# Side chains along a shared sheet: a minibinder for a bacterial thioesterase

A phenylalanine on a β-strand marks the centre of this site, on a thioesterase from Pseudomonadota. Charged residues precede it along the strand, hydrophobic ones follow, and an arginine-bearing loop near the C-terminus lies alongside.

Target sequence: MVFSFETNVLPEWIDYNGHMRDSYYGLVFSLAVDAFQDEVGFDAAYRKRTGCTIYLLEDHKFFLREVKEGTRIRIETRIIGCDHKRFHLHMQMFDGTALASVGEFMELHVCQHPQPHAMAMPEEILQKLLSSRLSEGEAAALPGQSRRLSL

Starting design, a 64-residue minibinder: MIIYQQVYYYAELENGKLVAKAIESGIEEGEDGLIYYYSKPSDDEEMLKEFLRLFKKYFSRLIR

Modelled complex:
């Protein structure tokens, strides 16, 4: 299953050469991860109700081409791995039709009290992630995967 | 203990030649219990080769 996020390139993201600064690639990916989390049930209401959240453990990014001023970014998110407490995302960032960046993200379900600790996610959310996850063959076909980032 | 880490890959021209580079950075808890930030070049040759193959694929499409 593919999760989609779109945003306009904001003027403040642009450097003096008319290109998006590299730090804002990370911001745009983060906004897409937030949208993904909202979609699957890790939203503001969940955090308030449970005191649990999602921590980023590791990411890998490929910077393939510049994102230009005045364009619209689309991010495609796919689940390539999931267990009881973690999920592994593959994300493709498009500037128009062109692949601008690829990111992989390992996320951890963390309950914050009394101290932050990893915990199994709720069964209903886990089943949604598992049902939306790519097969091994589908995941292997994706561009730019890290061989070192895995469950 | 590594608490968080990231690697990002990019390309630069060096002496007219396209070179793949990567930076690994993150946050560690040291033996003293303190939190340390690190940042260093990555020497993962396999991933640098994979990145460069992907980068050239898209760059050559733009040149044509």
């Amino acid at each position: 299953m593919v999760f989609s996020f779109e945003t306009n390139v904001l003027p403040e993201w642009i450097d003096y050469n008319g290109h998006m600064r590299d730090s804002y690639y990370g911001l745009v990916f983060s906004l897409a991860v937030d949208a993904f989390q909202d979609e699957v049930g890790f939203d503001a209401a969940y955090r308030k109700r449970t005191g649990c959240t999602i921590y980023l453990l590791e990411d890998h990014k490929f910077f393939l081409r510049e994102v230009k001023e005045g364009t619209r970014i689309r991010i495609e998110t796919r689940i390539i791995g999931c267990d009881h407490k973690r999920f592994h995302l593959h994300m493709q960032m498009f500037d128009g039709t062109a692949l601008a960046s690829v990111g992989e993200f390992m996320e951890l379900h963390v309950c914050q009290h009394p101290q932050p600790h990893a915990m199994a996610m709720p069964e209903e959310i886990l089943q949604k992630l598992l049902s939306s996850r790519l097969s091994e063959g589908e995941a292997a076909a994706l561009p730019g995967q890290s061989r070192r980032l895995s469950l | 203990m590594i608490i968080y880490q990231q690697v990002y890959y990019y390309a630069e021209l060096e002496n007219g030649k396209l070179v793949a580079k990567a930076i690994e950075s993150g946050i560690e808890e040291g033996e003293d219990g303190l939190i340390y930030y690190y940042s260093k070049p990555s020497d993962d040759e396999e991933m640098l080769k994979e990145f460069l193959r992907l980068f050239k694929k898209y760059f050559s499409r733009l040149i044509r």

Nothing here is measured in a laboratory: the structures are predicted, and each effect is judged from the computed interface.

In the starting model, the binder's first strand pairs with the target strand, with Gln5, Val7 and Tyr9 making backbone hydrogen bonds along target Leu57, Asp59, Lys61 and Phe63. The central phenylalanine, target Phe62, is met by binder Tyr9 and by Met47, Phe51 and Leu54 of the binder's helix. Each round modifies the parent, meaning the best design so far.

## Round 1: Val7Ala and Asp44Glu

With Val7Ala and Asp44Glu together, the design is predicted to bind more weakly. In the parent, Val7 rests against target His60 and Asp44 forms a salt bridge with target Arg148. Alanine offers less packing surface and favors strands less than valine, while glutamate moves the charge farther out. Either could matter, but the variant cannot be placed reliably on the target. The starting design remains the parent.

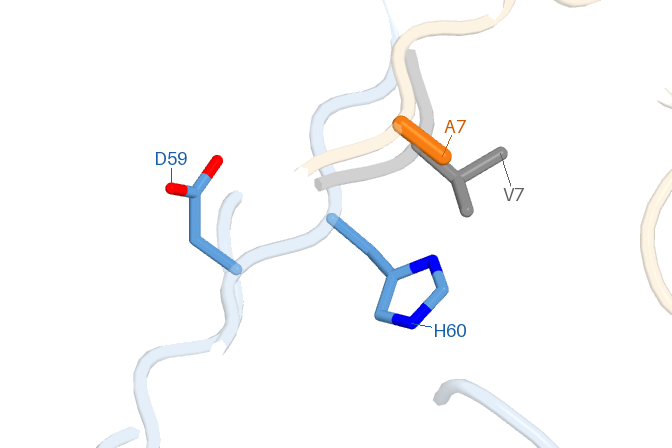
Val7Ala, with the old side chain in gray, the new one in orange, and target Asp59 and His60 in blue. These views use one predicted model apiece and draw its polar contacts as dashes; some don't hold up in repeat predictions, and the text doesn't count them.

## Round 2: Tyr9Glu

Tyr9Glu is computed to be strongly unfavorable. The tyrosine pairs its backbone with target Lys61 and Phe63 and lays its ring against Phe62. The variant has no trustworthy bound model, but a reasonable inference is that a small polar group cannot replace that aromatic packing. Tyr9 stays.

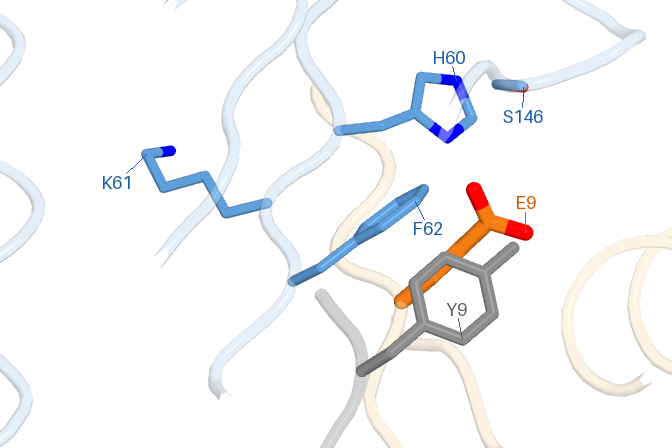
Tyr9Glu beside target His60, Lys61, Phe62 and Ser146.

## Round 3: Leu54Ile and Phe59His

The design carrying Leu54Ile and Phe59His is predicted to bind more tightly. Ile54 keeps the leucine's contacts with target Phe62 and Leu64 but gives up Pro143. In the binder's following loop, Phe59 has no persistent partner, whereas His59 lies against target Arg65. Binder Met47 also gains contact with target Arg147.

A smaller, more polar ring may suit this charged rim better, although this round alone cannot separate the substitutions. Both pass into the new parent.

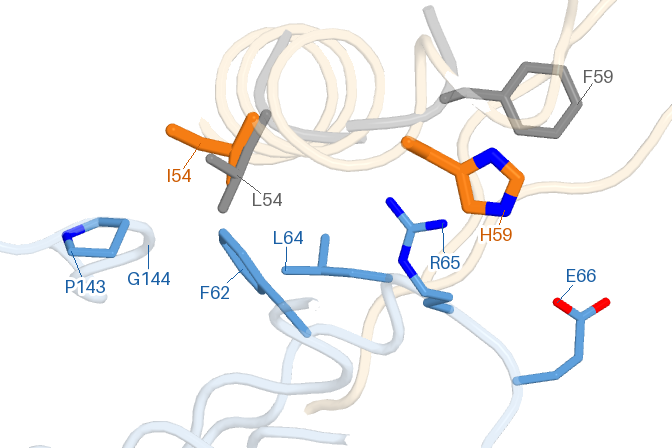
Leu54Ile and Phe59His with target Phe62, Leu64, Arg65 and Pro143.

## Round 4: His59Gln

His59Gln is predicted to be neutral. The histidine's packing against target Arg65 gives way to a hydrogen bond from glutamine to the backbone of target Leu64. The trade appears even, suggesting that different polar side chains can serve here. The parent keeps His59.

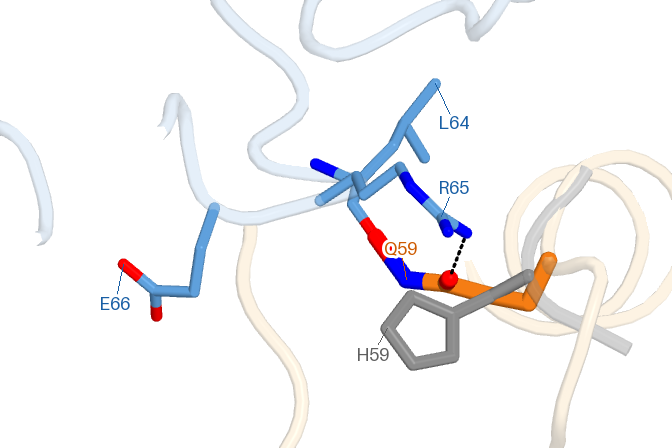
His59Gln next to target Leu64, Arg65 and Glu66.

## Round 5: Gln6His

Predicted affinity is lower with Gln6His. Both side chains touch target Asp59, but the neighboring binder residue, Gln5, loses its hydrogen bond to target Glu58. The stiffer ring may disturb the local geometry, which would make the cost an indirect one. The substitution is dropped.

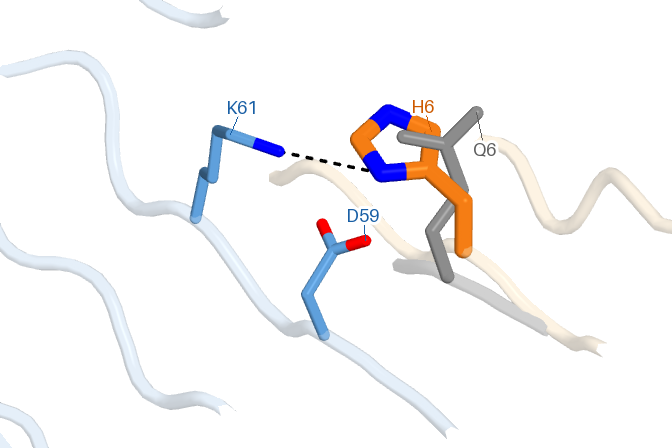
Gln6His with target Asp59 and Lys61.

## Round 6: Gln5Lys and Met47Glu

Combining Gln5Lys with Met47Glu leaves predicted binding about the same. Lys5 preserves the strand pairing and replaces a hydrogen bond to target Glu58 with a salt bridge. Glu47 stays against target Ser146 and bonds to the backbone of Arg147, but lacks the methionine's packing on Phe62 and Arg147. Elsewhere, binder Ile54 reaches target Gly144, and binder His59 bonds to the backbone of target Leu64.

A gain at one position could be hiding a loss at the other, or both could be indifferent. Neither is carried forward.

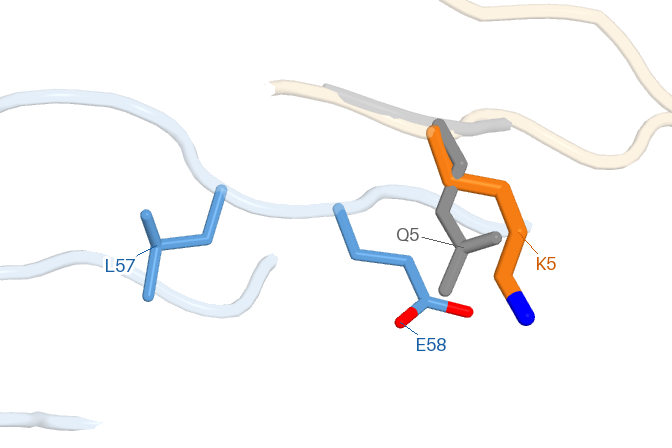
Gln5Lys alongside target Leu57 and Glu58.

## Round 7: Tyr4Phe and Met47Leu

Tyr4Phe and Met47Leu together are predicted to be highly deleterious. In the parent, Tyr4 lies across target Leu56, Leu57 and Glu58 and hydrogen-bonds to Asp59, while Met47 fits among target Phe62, Ser146 and Arg147. Phenylalanine lacks the hydroxyl, and leucine is shorter and branched where methionine is slender and flexible. With no dependable pose for the variant, this round cannot say which difference matters. The parent stands.

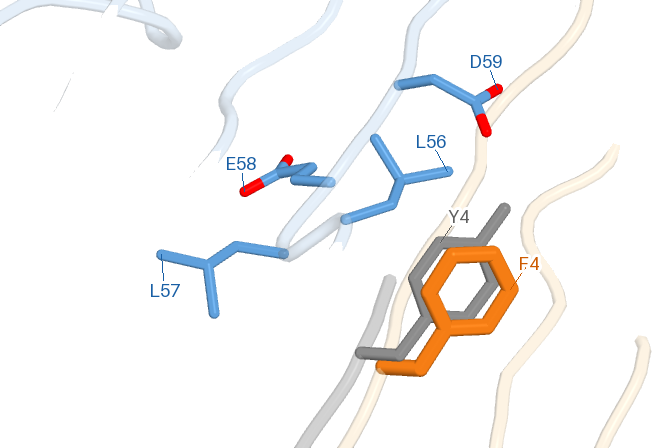
Tyr4Phe against target Leu56, Leu57, Glu58 and Asp59.

## Round 8: Ile54Leu

Ile54Leu, which restores the starting residue, is computed to be neutral. Leucine retains target Phe62 and Leu64 and recovers Pro143. Binder Met47 picks up target Gln145, and binder Glu50 meets target Phe62 and the backbone of Gly144, yet these additions bring no clear benefit.

This variant differs from the start only by Phe59His, so that substitution probably accounts for the gain in round 3. Ile54 stays in the parent.

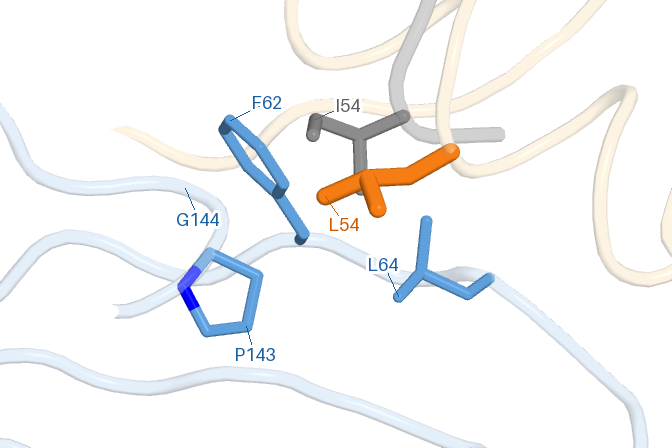
Ile54Leu among target Phe62, Leu64, Pro143 and Gly144.

## Round 9: Phe55Leu

With Phe55Leu, predicted affinity is essentially unchanged. Either side chain leans on target Leu64, so hydrophobic contact seems sufficient here, with or without a ring. The parent retains Phe55.

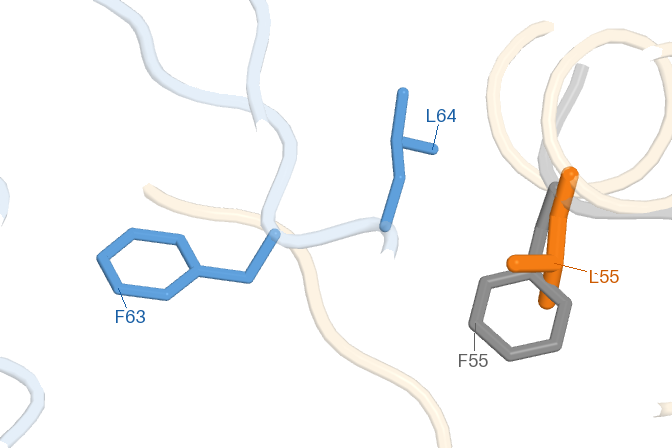
Phe55Leu near target Phe63 and Leu64.

## Round 10: Gln5Arg

Predicted binding is stronger with Gln5Arg. Arginine maintains the backbone pairing with target Leu57 and Asp59, forms a salt bridge with Glu58 and extends to a hydrogen bond with His60. On the binder's helix, Glu46 gains a salt bridge to target Arg148, Met47 packs against that same arginine, and Ile54 touches target Gly144.

Lysine also pairs with target Glu58 in round 6, so the longer reach and richer hydrogen bonding of arginine may make the difference, though Met47Glu clouds that comparison. Arg5 joins the parent.

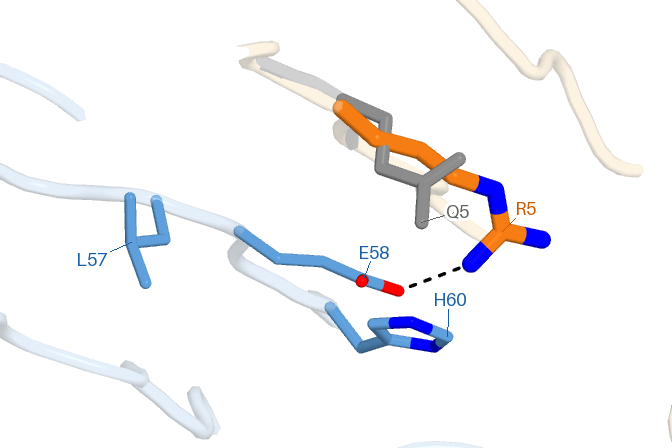
Gln5Arg with target Leu57, Glu58 and His60.

## Round 11: Tyr9Arg

The Tyr9Arg variant is predicted to bind far more weakly. The ring that covers target Phe62 is gone, and no convincing bound arrangement emerges. Since glutamate fares similarly, the likely problem is exchanging an aromatic ring for a polar side chain, whatever its charge. The parent is unchanged.

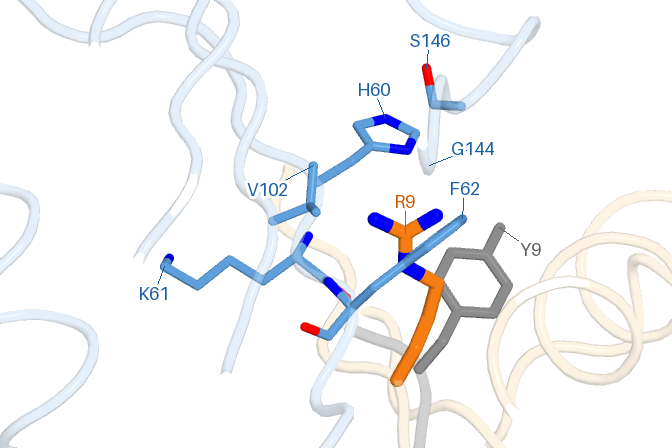
Tyr9Arg, laid onto the parent's pose, with target His60, Phe62, Val102, Gly144 and Ser146.

## Round 12: Tyr4Phe

On its own, Tyr4Phe is predicted to be neutral. The ring still covers target Leu56, Leu57 and Glu58, and the missing hydrogen bond to Asp59 appears dispensable. This shifts suspicion in round 7 toward Met47Leu or the combination, with the caveat that the parent now has Arg5, which might cushion the change. Tyr4 is kept.

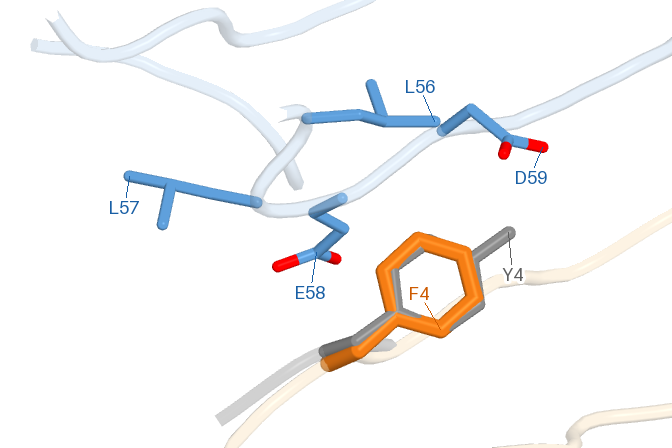
Tyr4Phe beside the target strand from Leu56 to Asp59.

## Round 13: Phe51Trp

Predicted affinity is much lower with Phe51Trp. Binder Phe51 sits against target Phe62, Phe63 and Leu64, in the middle of the hydrophobic patch. The larger indole probably does not fit, though the variant's placement is too uncertain to show a particular clash. Phe51 remains.

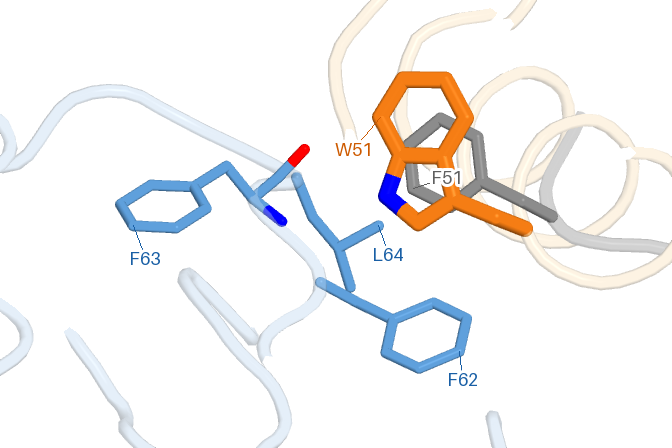
Phe51Trp facing target Phe62, Phe63 and Leu64.

## Round 14: Gln6Lys

Gln6Lys is computed to be unfavorable. Lysine touches target Asp59 as glutamine does, without forming a salt bridge, and binder Tyr8 gains contact with target Lys61. These contacts do not explain the loss, although repulsion from that nearby target lysine is conceivable. The parent keeps Gln6.

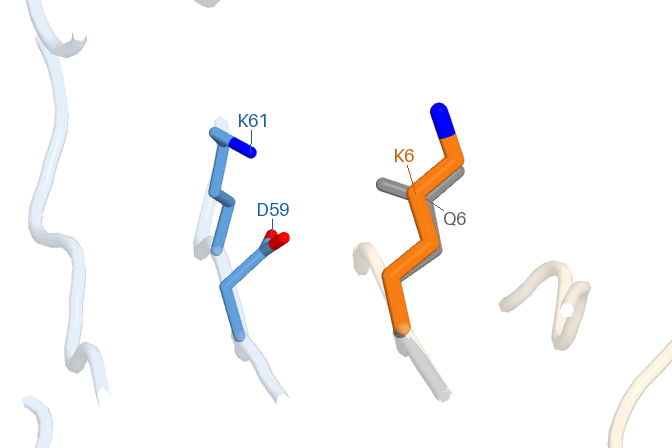
Gln6Lys near target Asp59 and Lys61.

## Round 15: Ile54Gln

Ile54Gln makes little difference to predicted binding. Glutamine stays on target Phe62, loses Leu64, and hydrogen-bonds to the backbone of Gly144, where isoleucine simply packs. Binder His59 loses a hydrogen bond to the backbone of target Leu64. With leucine, isoleucine and glutamine all comparable, position 54 seems to be a boundary site where polar bonding can replace some packing. The substitution is not adopted.

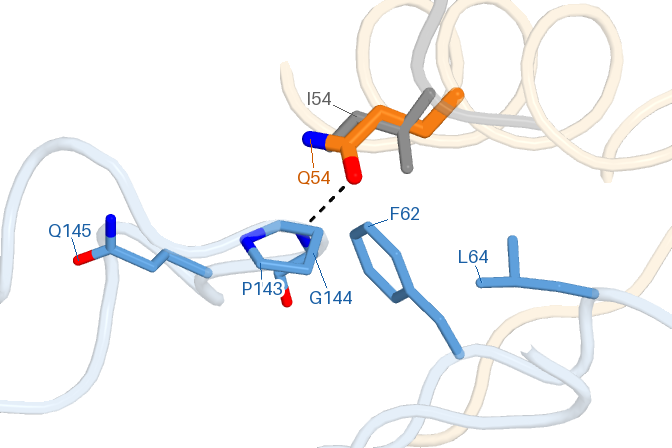
Ile54Gln with target Phe62, Leu64, Pro143, Gly144 and Gln145.

## Round 16: Tyr8Asp

With Tyr8Asp, the design is predicted to bind much more tightly. Tyrosine only packs against target Phe63. Aspartate keeps that contact, lies along Lys61 and forms a salt bridge with it, despite the like charge of target Asp59 nearby. Binder Glu50, Ile54 and Ser60 gain contacts with target Phe62, Pro143 and Leu64, respectively, while binder His59 gives up its bond to the Leu64 backbone.

Side chains alternate along a strand, so position 8 shares a face of the sheet with target Lys61. Pairing with that charge plausibly outweighs the repulsion and helps the whole binder settle. This variant becomes the parent.

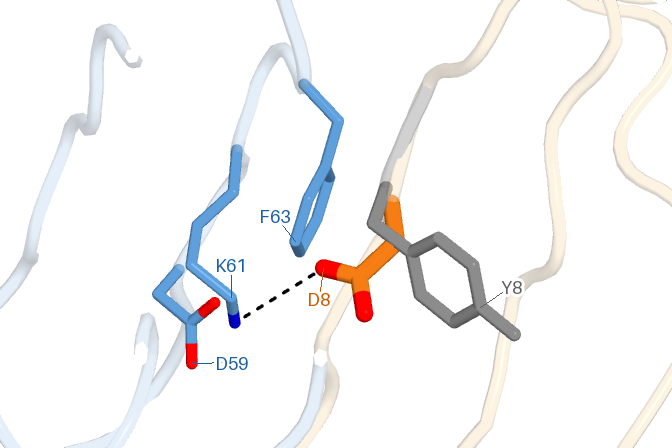
Tyr8Asp beside target Asp59, Lys61 and Phe63.

## Round 17: Val7Tyr

Val7Tyr is predicted to be deleterious. Tyrosine preserves the backbone bonds to target Asp59 and Lys61 and the contact with His60. The losses lie elsewhere: binder Asp8, Glu50 and Ile54 no longer pack against target Lys61, Phe62 and Pro143, respectively. The bulky ring may shift the binder in a way that compact valine does not. Val7 stays.

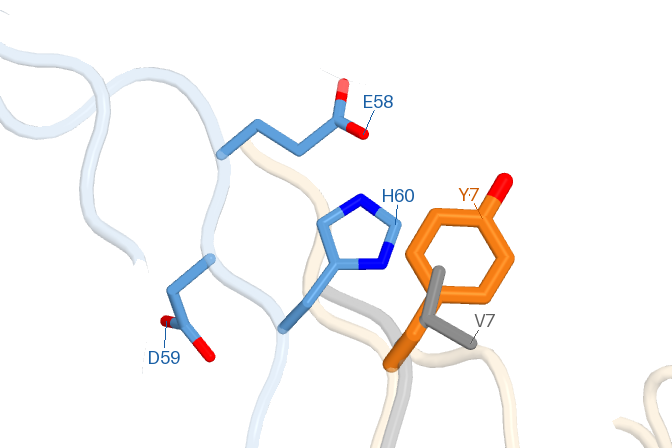
Val7Tyr with target Glu58, Asp59 and His60.

## Round 18: Gln6Trp and Tyr9Gln

Predicted binding is far weaker when Gln6Trp accompanies Tyr9Gln. Trp6 rests on target Asp59, which the parent's glutamine only grazes. Gln9 keeps the backbone pairing and still touches target Phe62, but loses the tyrosine's contact with His60. Binder Met47 comes away from target Phe62 and Ser146, and binder Glu50 also leaves Phe62.

Removing the Tyr9 ring may loosen this cluster, consistent with rounds 2 and 11. However, earlier substitutions at position 6 are also costly, so neither change can take all the blame. Both are discarded.

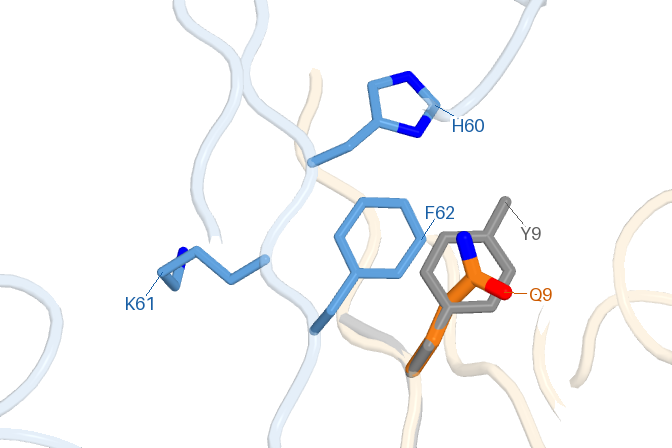
Tyr9Gln next to target His60, Lys61 and Phe62.

## Round 19: Glu50Gln and Phe55Leu

The pair Glu50Gln and Phe55Leu is computed to be unfavorable. Glu50 lies against target Phe62 and Gly144 and bonds to the Gly144 backbone, whereas Gln50 has only a bond to the backbone of target Gln145. Leu55 still touches target Leu64, but the binder's loop loosens: His59 loses its backbone bond to target Arg65, Ser60 its packing on target Leu64, and Arg61 its backbone pairing with that leucine.

The neutral result for Phe55Leu in round 9 points toward Glu50Gln or the combination, though that test uses an earlier parent. Neither substitution is retained.

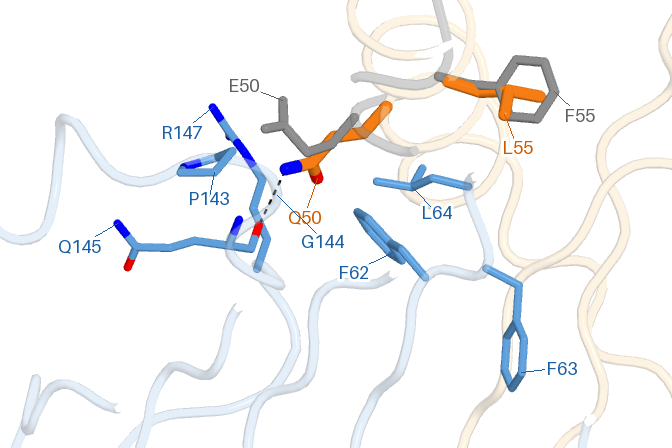
Glu50Gln and Phe55Leu with target Phe62, Leu64, Gly144 and Gln145.

## The resulting design

The best design overall is that of round 16, carrying Gln5Arg, Tyr8Asp, Leu54Ile and Phe59His. Its interface is modelled with confidence, and its predicted affinity is far higher than that of the start.

Final sequence: MIIYRQVDYYAELENGKLVAKAIESGIEEGEDGLIYYYSKPSDDEEMLKEFLRIFKKYHSRLIR

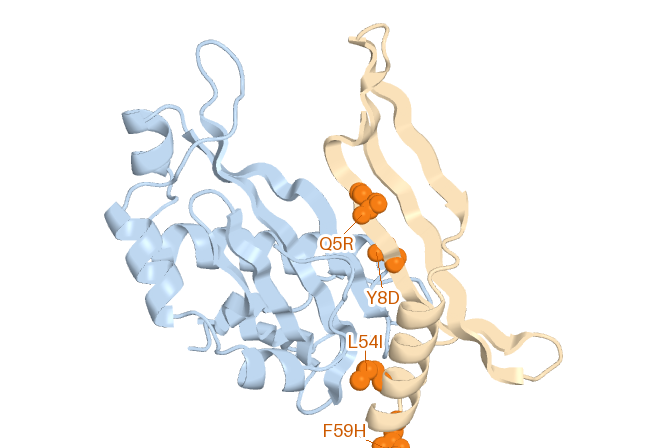
The final complex, with the target in pale blue, the binder in pale orange, and side chains that differ from the start as orange spheres.

## What this target wants from a binder

The predictions favor a strand that pairs with the target from Leu57 to Phe63 and complements its charges, with arginine at binder position 5 for target Glu58 and, above all, aspartate at position 8 for target Lys61. Between them, glutamine at 6 and compact valine at 7 fare best among the residues tried. Position 4 accepts its ring with or without the hydroxyl.

Around target Phe62, the models prefer binder Tyr9 and Phe51, with Met47 and Glu50 supported less directly because they are only changed in pairs. Positions 54 and 55 are more permissive, and histidine or glutamine appears better than phenylalanine at 59. At the margins, binder Asp44 and Arg64 form salt bridges with target Arg148 and Asp22, and binder Leu62 packs along target Phe63 to Glu66, though none is tested alone.

The changes predicted to cost most on their own are a charged residue in place of Tyr9 and a larger ring at 51. A bulky residue at 7, or histidine or lysine at 6, is also computed to weaken binding and is best avoided.